# Reworking a nanobody surface against a glutaredoxin domain

The target is a glutaredoxin domain-containing protein from saccharomyceta.

Target sequence: MSDYNTKAKEIINSHQFVQFSANWCPDCVYANSVWSKFGVSDKVHVFDIGNLSKDEQAQWRDAFESVSKIRNLPTIFVNGKAWGTESELHKYESKGTLKDELSKIGLIN

Starting nanobody, numbered sequentially along the chain: QVQLQESGGGLVQAGGSLRLSCAVSGISSILGINYWYRQAPGKQRELVAIIFSAGDTNYADSAKGRFTISRDNTKNTVYLQMDNLKPEDTAVYYCNAPWRRASYWGQGTQVTVSS

No laboratory measurements were used here: the structures and the effects on binding are all computational predictions.

## Round 1: N58L

The first substitution replaced Asn58, in CDR2 of the binder. Asn58 hydrogen-bonded to the target's Lys7 and Glu56 and packed against Lys7 and Trp60.

N58L was predicted to be favorable for binding, so it was carried forward. Leu58 gave up both hydrogen bonds and packed instead on Phe47, Leu52 and Trp60. The binder's Lys64 also lost its salt bridge with Glu56. A likely reason for the gain is that a greasy side chain suits this largely hydrophobic patch better than a polar one.

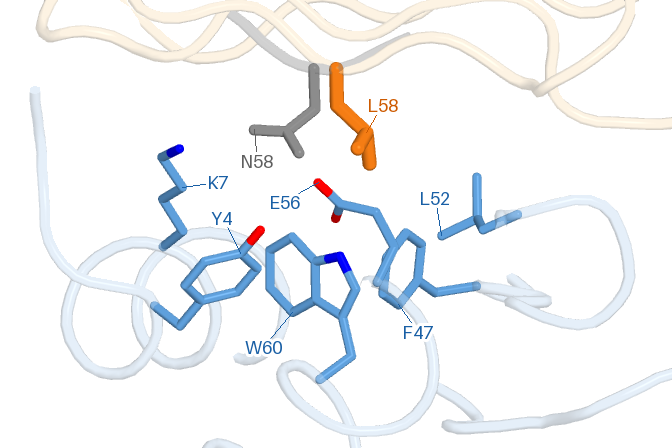
Close-up of N58L, with the old side chain gray, the new one orange and target residues including Phe47, Leu52 and Trp60 blue. Throughout, dashed lines are the polar contacts of just the one model drawn; a bond that most other predictions lack is treated as absent in the text.

## Round 2: S53H

Ser53, also in CDR2, held Glu10 on a target helix in two ways: a hydrogen bond from its backbone and another from its side chain. Here it became histidine.

For S53H against the target, the prediction was unfavorable, and the best design so far stayed as it was. His53 kept the backbone hydrogen bond but lost the one from the side chain. That lost bond probably accounts for some of the drop.

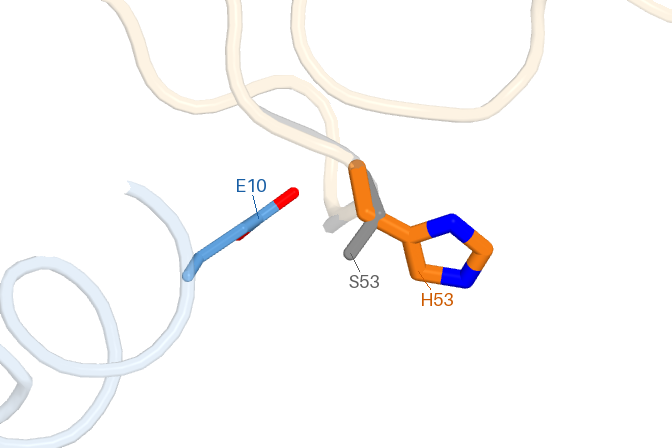
Close-up of S53H beside the target's Glu10.

## Round 3: F52Y

Phe52 sat in the middle of CDR2, packed against Lys7, Glu10, Ile11 and Trp60 of the target. The substitution to tyrosine added a single hydroxyl group to the ring.

The short version for F52Y: likely much worse binding, so it was dropped. Tyr52 lost its contact with Trp60, and the neighboring Leu58 lost Phe47. The hydroxyl made no hydrogen bond to the target, so it may simply have put a polar group where a greasy one was preferred.

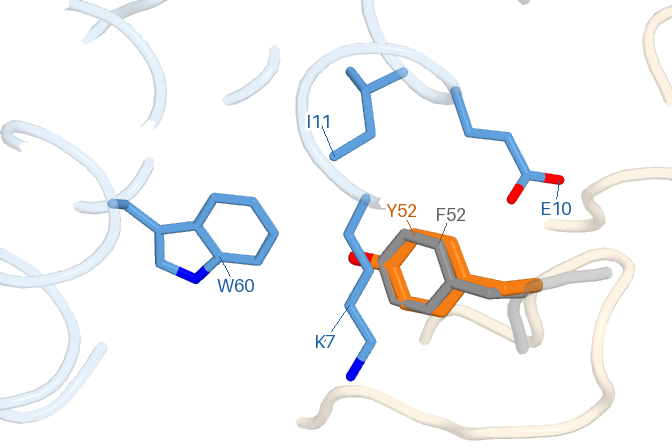
Close-up of F52Y, with the target's Lys7, Glu10, Ile11 and Trp60.

## Round 4: F52Y/D56W

This round paired F52Y with a second CDR2 substitution, D56W. Asp56 packed on the target's Lys7 and formed a salt bridge with it.

The F52Y/D56W variant was predicted to bind much less strongly, and it was not kept. Tyr52 now touched all four of Phe52's partners, but Trp56 only packed on Lys7, without the salt bridge. Ile33 lost Ile11, and Leu58 lost Phe47. F52Y alone had already been predicted to do great harm, so the share due to D56W can't be separated.

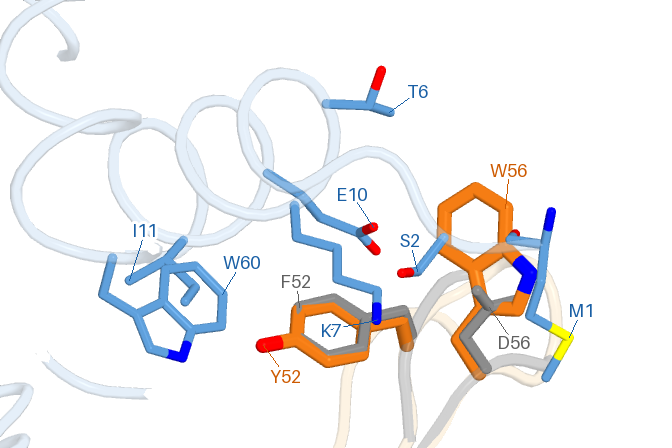
Close-up of F52Y/D56W, with target residues including Lys7, Glu10, Ile11 and Trp60.

## Round 5: S53R/D56I

Two polar CDR2 residues changed together: Ser53, bonded twice to Glu10, became arginine, and Asp56, the salt-bridge partner of Lys7, became isoleucine.

Following S53R/D56I, the complex with the target was predicted to be far less stable, and the best design so far remained in place. Arg53 kept only the backbone hydrogen bond to Glu10. Ile56 still packed on Lys7 but, being uncharged, could not form the salt bridge. Losing that charge pairing is a plausible cause, though this round can't separate the two substitutions.

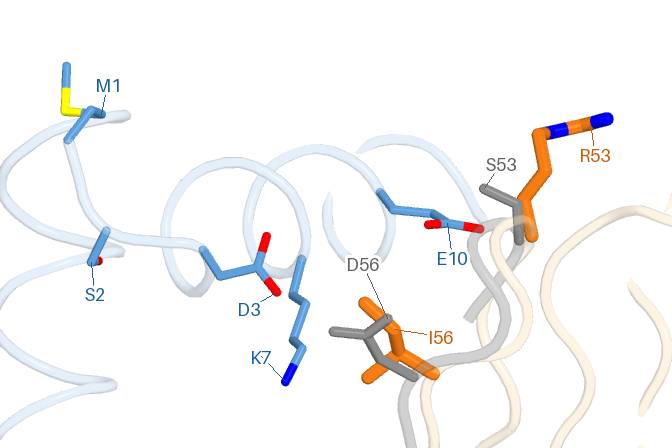
Close-up of S53R/D56I, with target residues including Lys7 and Glu10.

## Round 6: F52Y/D56T

F52Y returned, this time with D56T, which put a small, uncharged side chain opposite Lys7.

After F52Y/D56T, the affinity for the target was predicted to be much lower, and the variant was set aside. Tyr52 lost Trp60, as it had when tested alone, and Thr56 made only marginal contact with Lys7. Arg101, in CDR3, gained a hydrogen bond to the backbone of Asn79, which evidently did not compensate. The loss of the salt bridge may have added to the harm from F52Y.

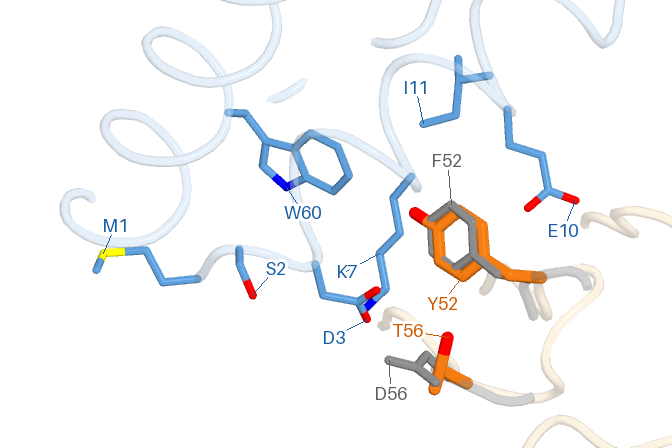
Close-up of F52Y/D56T, with target residues including Lys7, Glu10, Ile11 and Trp60.

## Round 7: F52L/S103Y

Phe52 was replaced by leucine, which is greasy but smaller and not aromatic. In CDR3, Ser103, which hydrogen-bonded to the target's His15, became tyrosine.

F52L/S103Y was predicted to be strongly unfavorable for binding, so neither substitution was kept. Leu52 held on to Lys7 and Glu10 but lost Ile11 and Trp60. Tyr103 packed on His15, Asp42 and His45, yet these new contacts did not rescue the design. The smaller residue at 52 may have filled its site poorly.

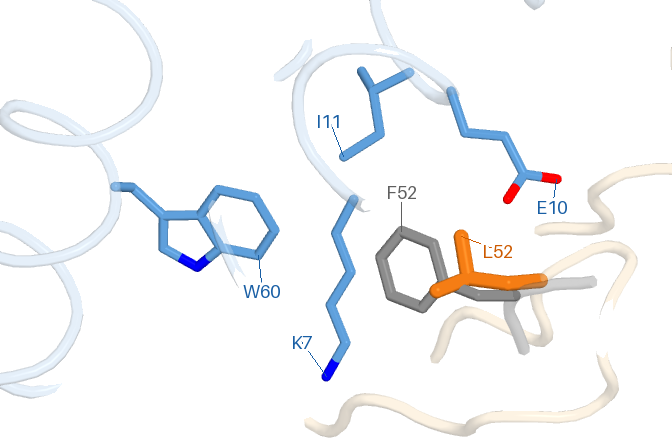
Close-up of F52L from the F52L/S103Y variant, with the target's Lys7, Glu10, Ile11 and Trp60.

## Round 8: F52L

This round made F52L alone, leaving Ser103 in place. Phe52 again started with its four partners: Lys7, Glu10, Ile11 and Trp60.

For F52L against the target, the prediction was again strongly unfavorable, and the substitution was rejected. Leu52 kept only Lys7 and Glu10. Nearby, Asp56 lost its salt bridge with Lys7, and Leu58 lost Phe47 and Leu52. F52L is therefore enough by itself for a large predicted loss, probably because leucine lacks the size and flat ring of phenylalanine.

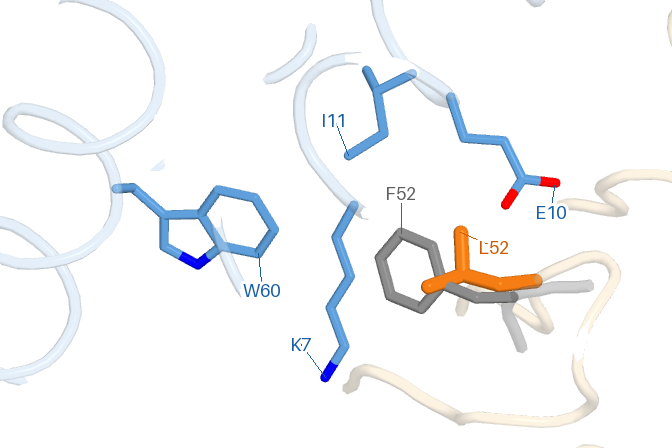
Close-up of F52L made alone, with the target's Lys7, Glu10, Ile11 and Trp60.

## Round 9: Y35T/R101D

Tyr35, in CDR1, hydrogen-bonded to Ser14 and packed on His15 and His45. Arg101, in CDR3, hydrogen-bonded to Asn13, packed on His15, Gln16 and Asn79, and paired backbone to backbone with Gln16. They became threonine and aspartate.

The short version for Y35T/R101D: likely worse binding, so the best design so far did not change. Thr35 made only slight contact with His45, while Asp101 kept Gln16 alone. Both new side chains are shorter, which may explain the lost reach, but their effects can't be divided.

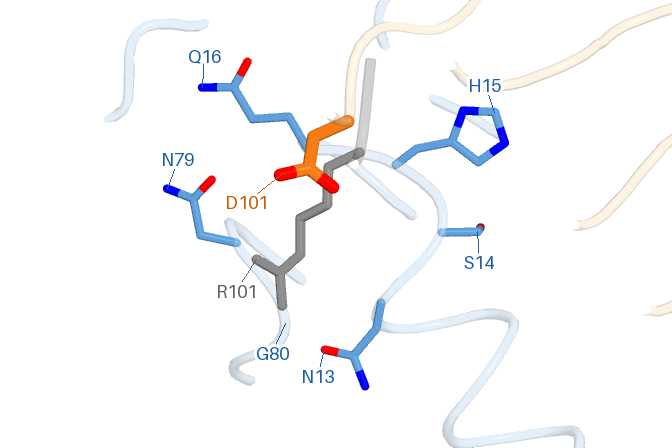
Close-up of R101D from the Y35T/R101D variant, with target residues including Asn13, His15, Gln16 and Asn79.

## Round 10: R100K/S103G

Both substitutions fell in CDR3. Arg100 had no steady contact with the target, and Ser103 hydrogen-bonded to His15.

The R100K/S103G variant was predicted to bind more strongly, and both substitutions were carried forward. Lys100 still had no steady contact, and Gly103 hardly met His15. The one gain was a hydrogen bond from the side chain of Arg101 to the backbone of Asn79. The contacts do not clearly explain the improvement, nor show which substitution was responsible.

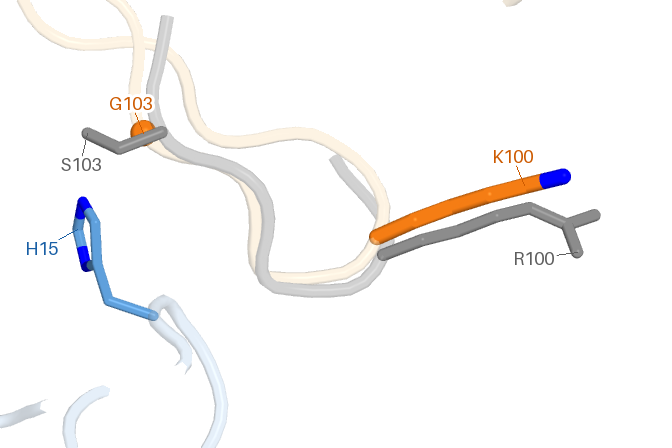
Close-up of R100K/S103G, with the target's His15.

## Round 11: S53K/R101H

Ser53 still held Glu10 through both backbone and side chain. Arg101 now hydrogen-bonded to the side chain of Asn13 and to the backbones of Asn13 and Asn79, besides packing on the surrounding loop. They became lysine and histidine.

Following S53K/R101H, the complex with the target was predicted to be less stable, and the variant was not kept. Lys53 retained only the backbone hydrogen bond, and His101 had no steady contact at all. Histidine is shorter than arginine and may not have reached the loop.

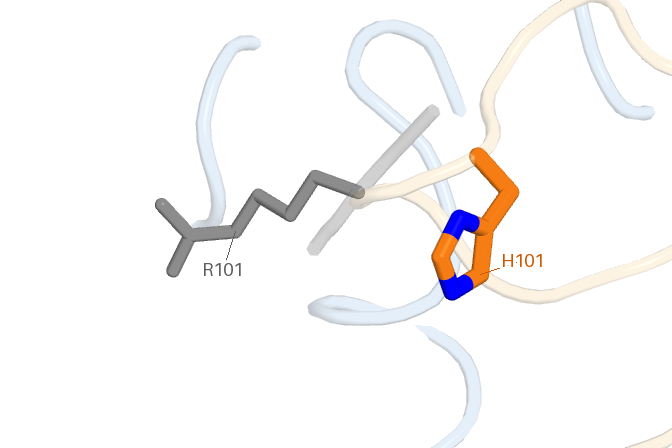
Close-up of R101H from the S53K/R101H variant, with the old binder laid onto the new pose and no target residue close enough to be drawn.

## Round 12: Y35R

Tyr35 was changed alone, to arginine. In the best design so far it hydrogen-bonded to Ser14 and packed on Ser14, His15 and His45.

After Y35R, the affinity for the target was predicted to be much lower, and tyrosine stayed. The model did not settle on a reliable placement for this variant, so no new contacts can be read. It may be that a flexible, charged chain is a poor stand-in for an aromatic ring here.

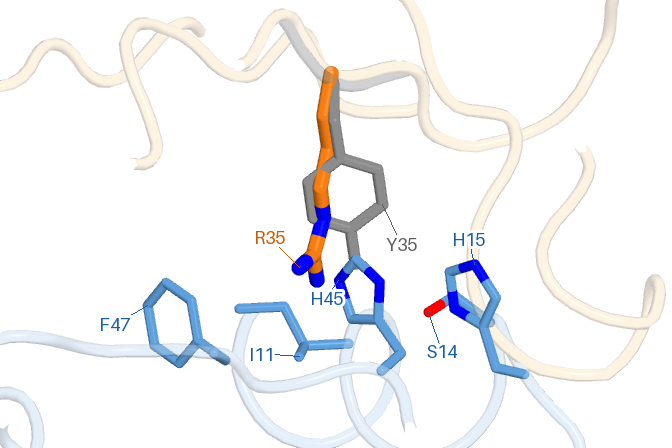
Close-up of Y35R laid onto the earlier design's pose, with target residues including Ser14, His15 and His45.

## Round 13: Y35N/R101K

The same two positions as in round 9 changed again: Tyr35 to asparagine, and Arg101 to lysine, which preserved the positive charge.

Y35N/R101K was predicted to be strongly unfavorable for binding, and it was discarded. The binder shifted on the target. Asn35 only grazed His15 and His45, Lys101 had no steady contact, and Tyr37 lost its hydrogen bond to His45. Positive charge at 101 was apparently not sufficient, although the shift and the paired substitution cloud the reading.

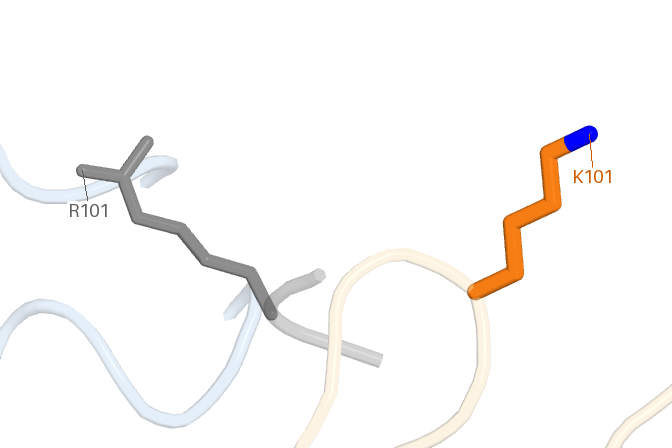
Close-up of R101K from the Y35N/R101K variant, with the old binder laid onto the new pose and no target residue close enough to be drawn.

## Round 14: I50F/F52W

Two CDR2 residues became larger aromatics. Ile50 packed on the target's Phe47, and Phe52 on its usual four partners.

For I50F/F52W against the target, the prediction was strongly unfavorable, so the design reverted. Yet Phe50 still packed on Phe47, and Trp52 kept all four partners while adding a side-chain hydrogen bond to the backbone of Lys7. Tyr35 lost its contacts with Ser14 and His15 but gained a hydrogen bond to His45. The local contacts don't account for so large a loss; the added bulk may have disturbed the fit.

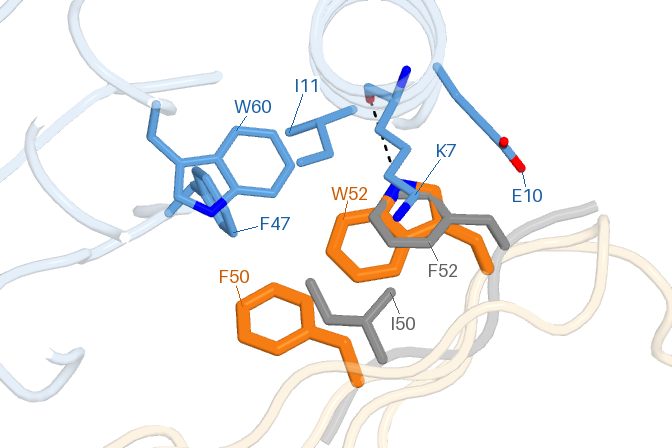
Close-up of I50F/F52W, with the target's Lys7, Glu10, Ile11, Phe47 and Trp60.

## Round 15: N34V/L58W

Asn34, in CDR1, had no steady contact with the target. Leu58, carried since round 1, packed on Phe47 and Trp60. They became valine and tryptophan.

The short version for N34V/L58W: likely better binding, so both were carried forward. Val34 still made no steady contact. Trp58 packed on Tyr4, Lys7, Leu52, Glu56 and Trp60, and hydrogen-bonded to Tyr4 and Glu56. A large aromatic that can also hydrogen-bond seems well suited to this mixed patch, though N34V was not tested separately.

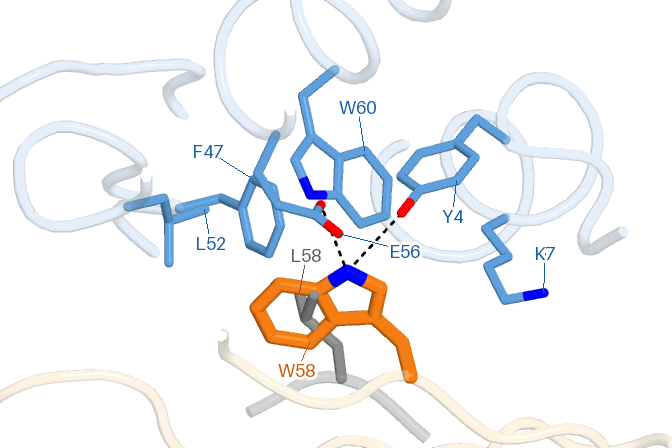
Close-up of L58W from the N34V/L58W variant, with target residues including Tyr4, Leu52, Glu56 and Trp60.

## Round 16: I33Q/I50V

Ile33, in CDR1, packed on Glu10 and Ile11, while Ile50 packed on Phe47. They became glutamine and valine.

The I33Q/I50V variant was predicted to bind much less strongly, and the best design so far was retained. Gln33 gained a hydrogen bond to the backbone of Glu10 and touched Ser14, but lost Ile11. Val50, one carbon smaller, had no steady contact. Reduced greasy packing is a reasonable explanation, though the two substitutions can't be told apart.

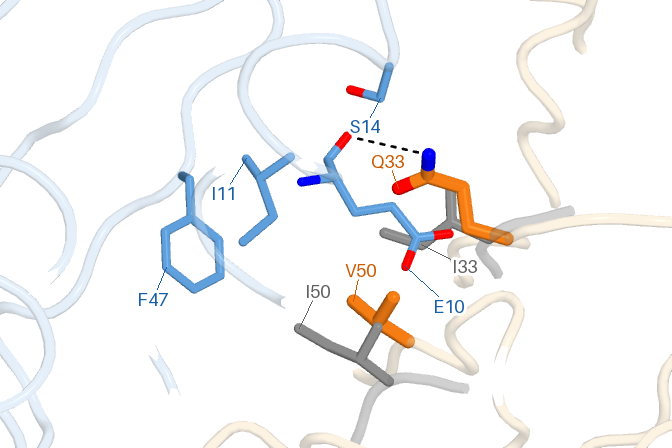
Close-up of I33Q/I50V, with the target's Glu10, Ile11, Ser14 and Phe47.

## Round 17: I33L/P98V

Ile33 became leucine, and Pro98, a CDR3 residue packed on Ser14 and His15, became valine.

Following I33L/P98V, the complex with the target was predicted to be about equally stable, so the best design so far was left unchanged. Leu33 and Val98 touched the same target residues as their predecessors. Elsewhere, Arg101 lost its backbone pairing with Gln16. Swapping one greasy residue for another of similar size probably changed little.

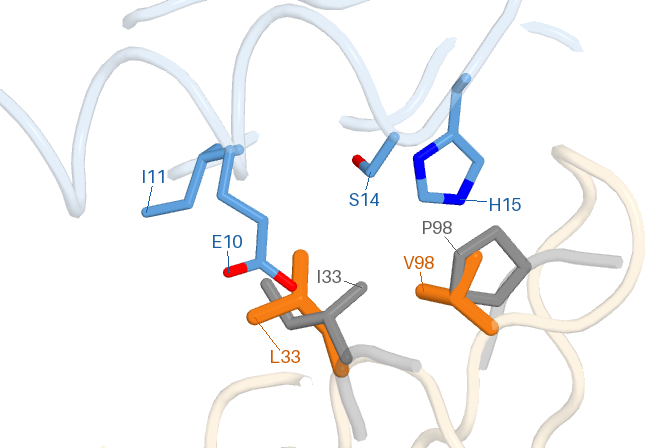
Close-up of I33L/P98V, with the target's Glu10, Ile11, Ser14 and His15.

## The final design

The overall best was the round 15 design, which carries N34V, N58W, R100K and S103G relative to the start and is predicted to bind far better than it.

Final nanobody: QVQLQESGGGLVQAGGSLRLSCAVSGISSILGIVYWYRQAPGKQRELVAIIFSAGDTWYADSAKGRFTISRDNTKNTVYLQMDNLKPEDTAVYYCNAPWKRAGYWGQGTQVTVSS

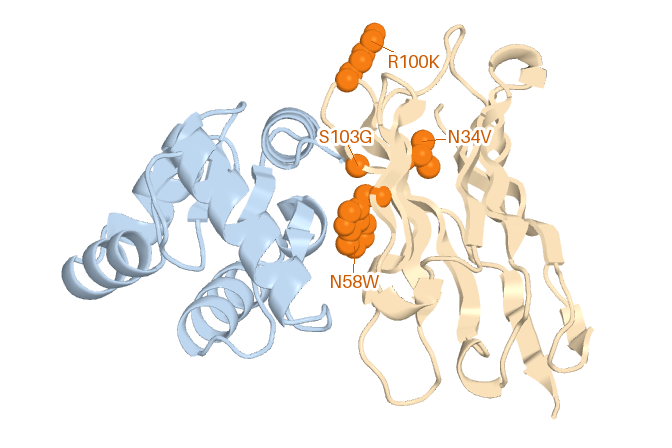
The whole final complex, with the target pale blue, the binder pale orange and the side chains that differ from the start shown as orange spheres.

## What this target wants from a binder

The predictions favor a greasy, aromatic center in CDR2. Position 52 wants phenylalanine, facing Lys7, Glu10 and Ile11, with Trp60 close by: tyrosine and leucine each did large predicted harm alone, and tryptophan fared badly alongside I50F. Position 58 favors hydrophobic reach toward Leu52 and Trp60. Leucine improved on asparagine, and tryptophan, arriving with N34V, looked better still.

Around that center, specific polar contacts matter. Serine at 53 is best kept for its paired hydrogen bonds to Glu10. An acidic residue at 56 suits Lys7, though every replacement there was tested alongside another substitution. Arginine at 101 reaches the Asn13 to Gln16 loop and Asn79; aspartate, histidine and lysine all lost most of that, again in paired tests.

In CDR1, position 35 favors tyrosine beside Ser14, His15 and His45, and arginine is best avoided. Position 33 seems to accept isoleucine or leucine, while the polar glutamine came with a large predicted loss. Isoleucine at 50 looks safest against Phe47, since both a larger and a smaller residue appeared in failing pairs. The gain from R100K/S103G is worth keeping, but its cause remains open.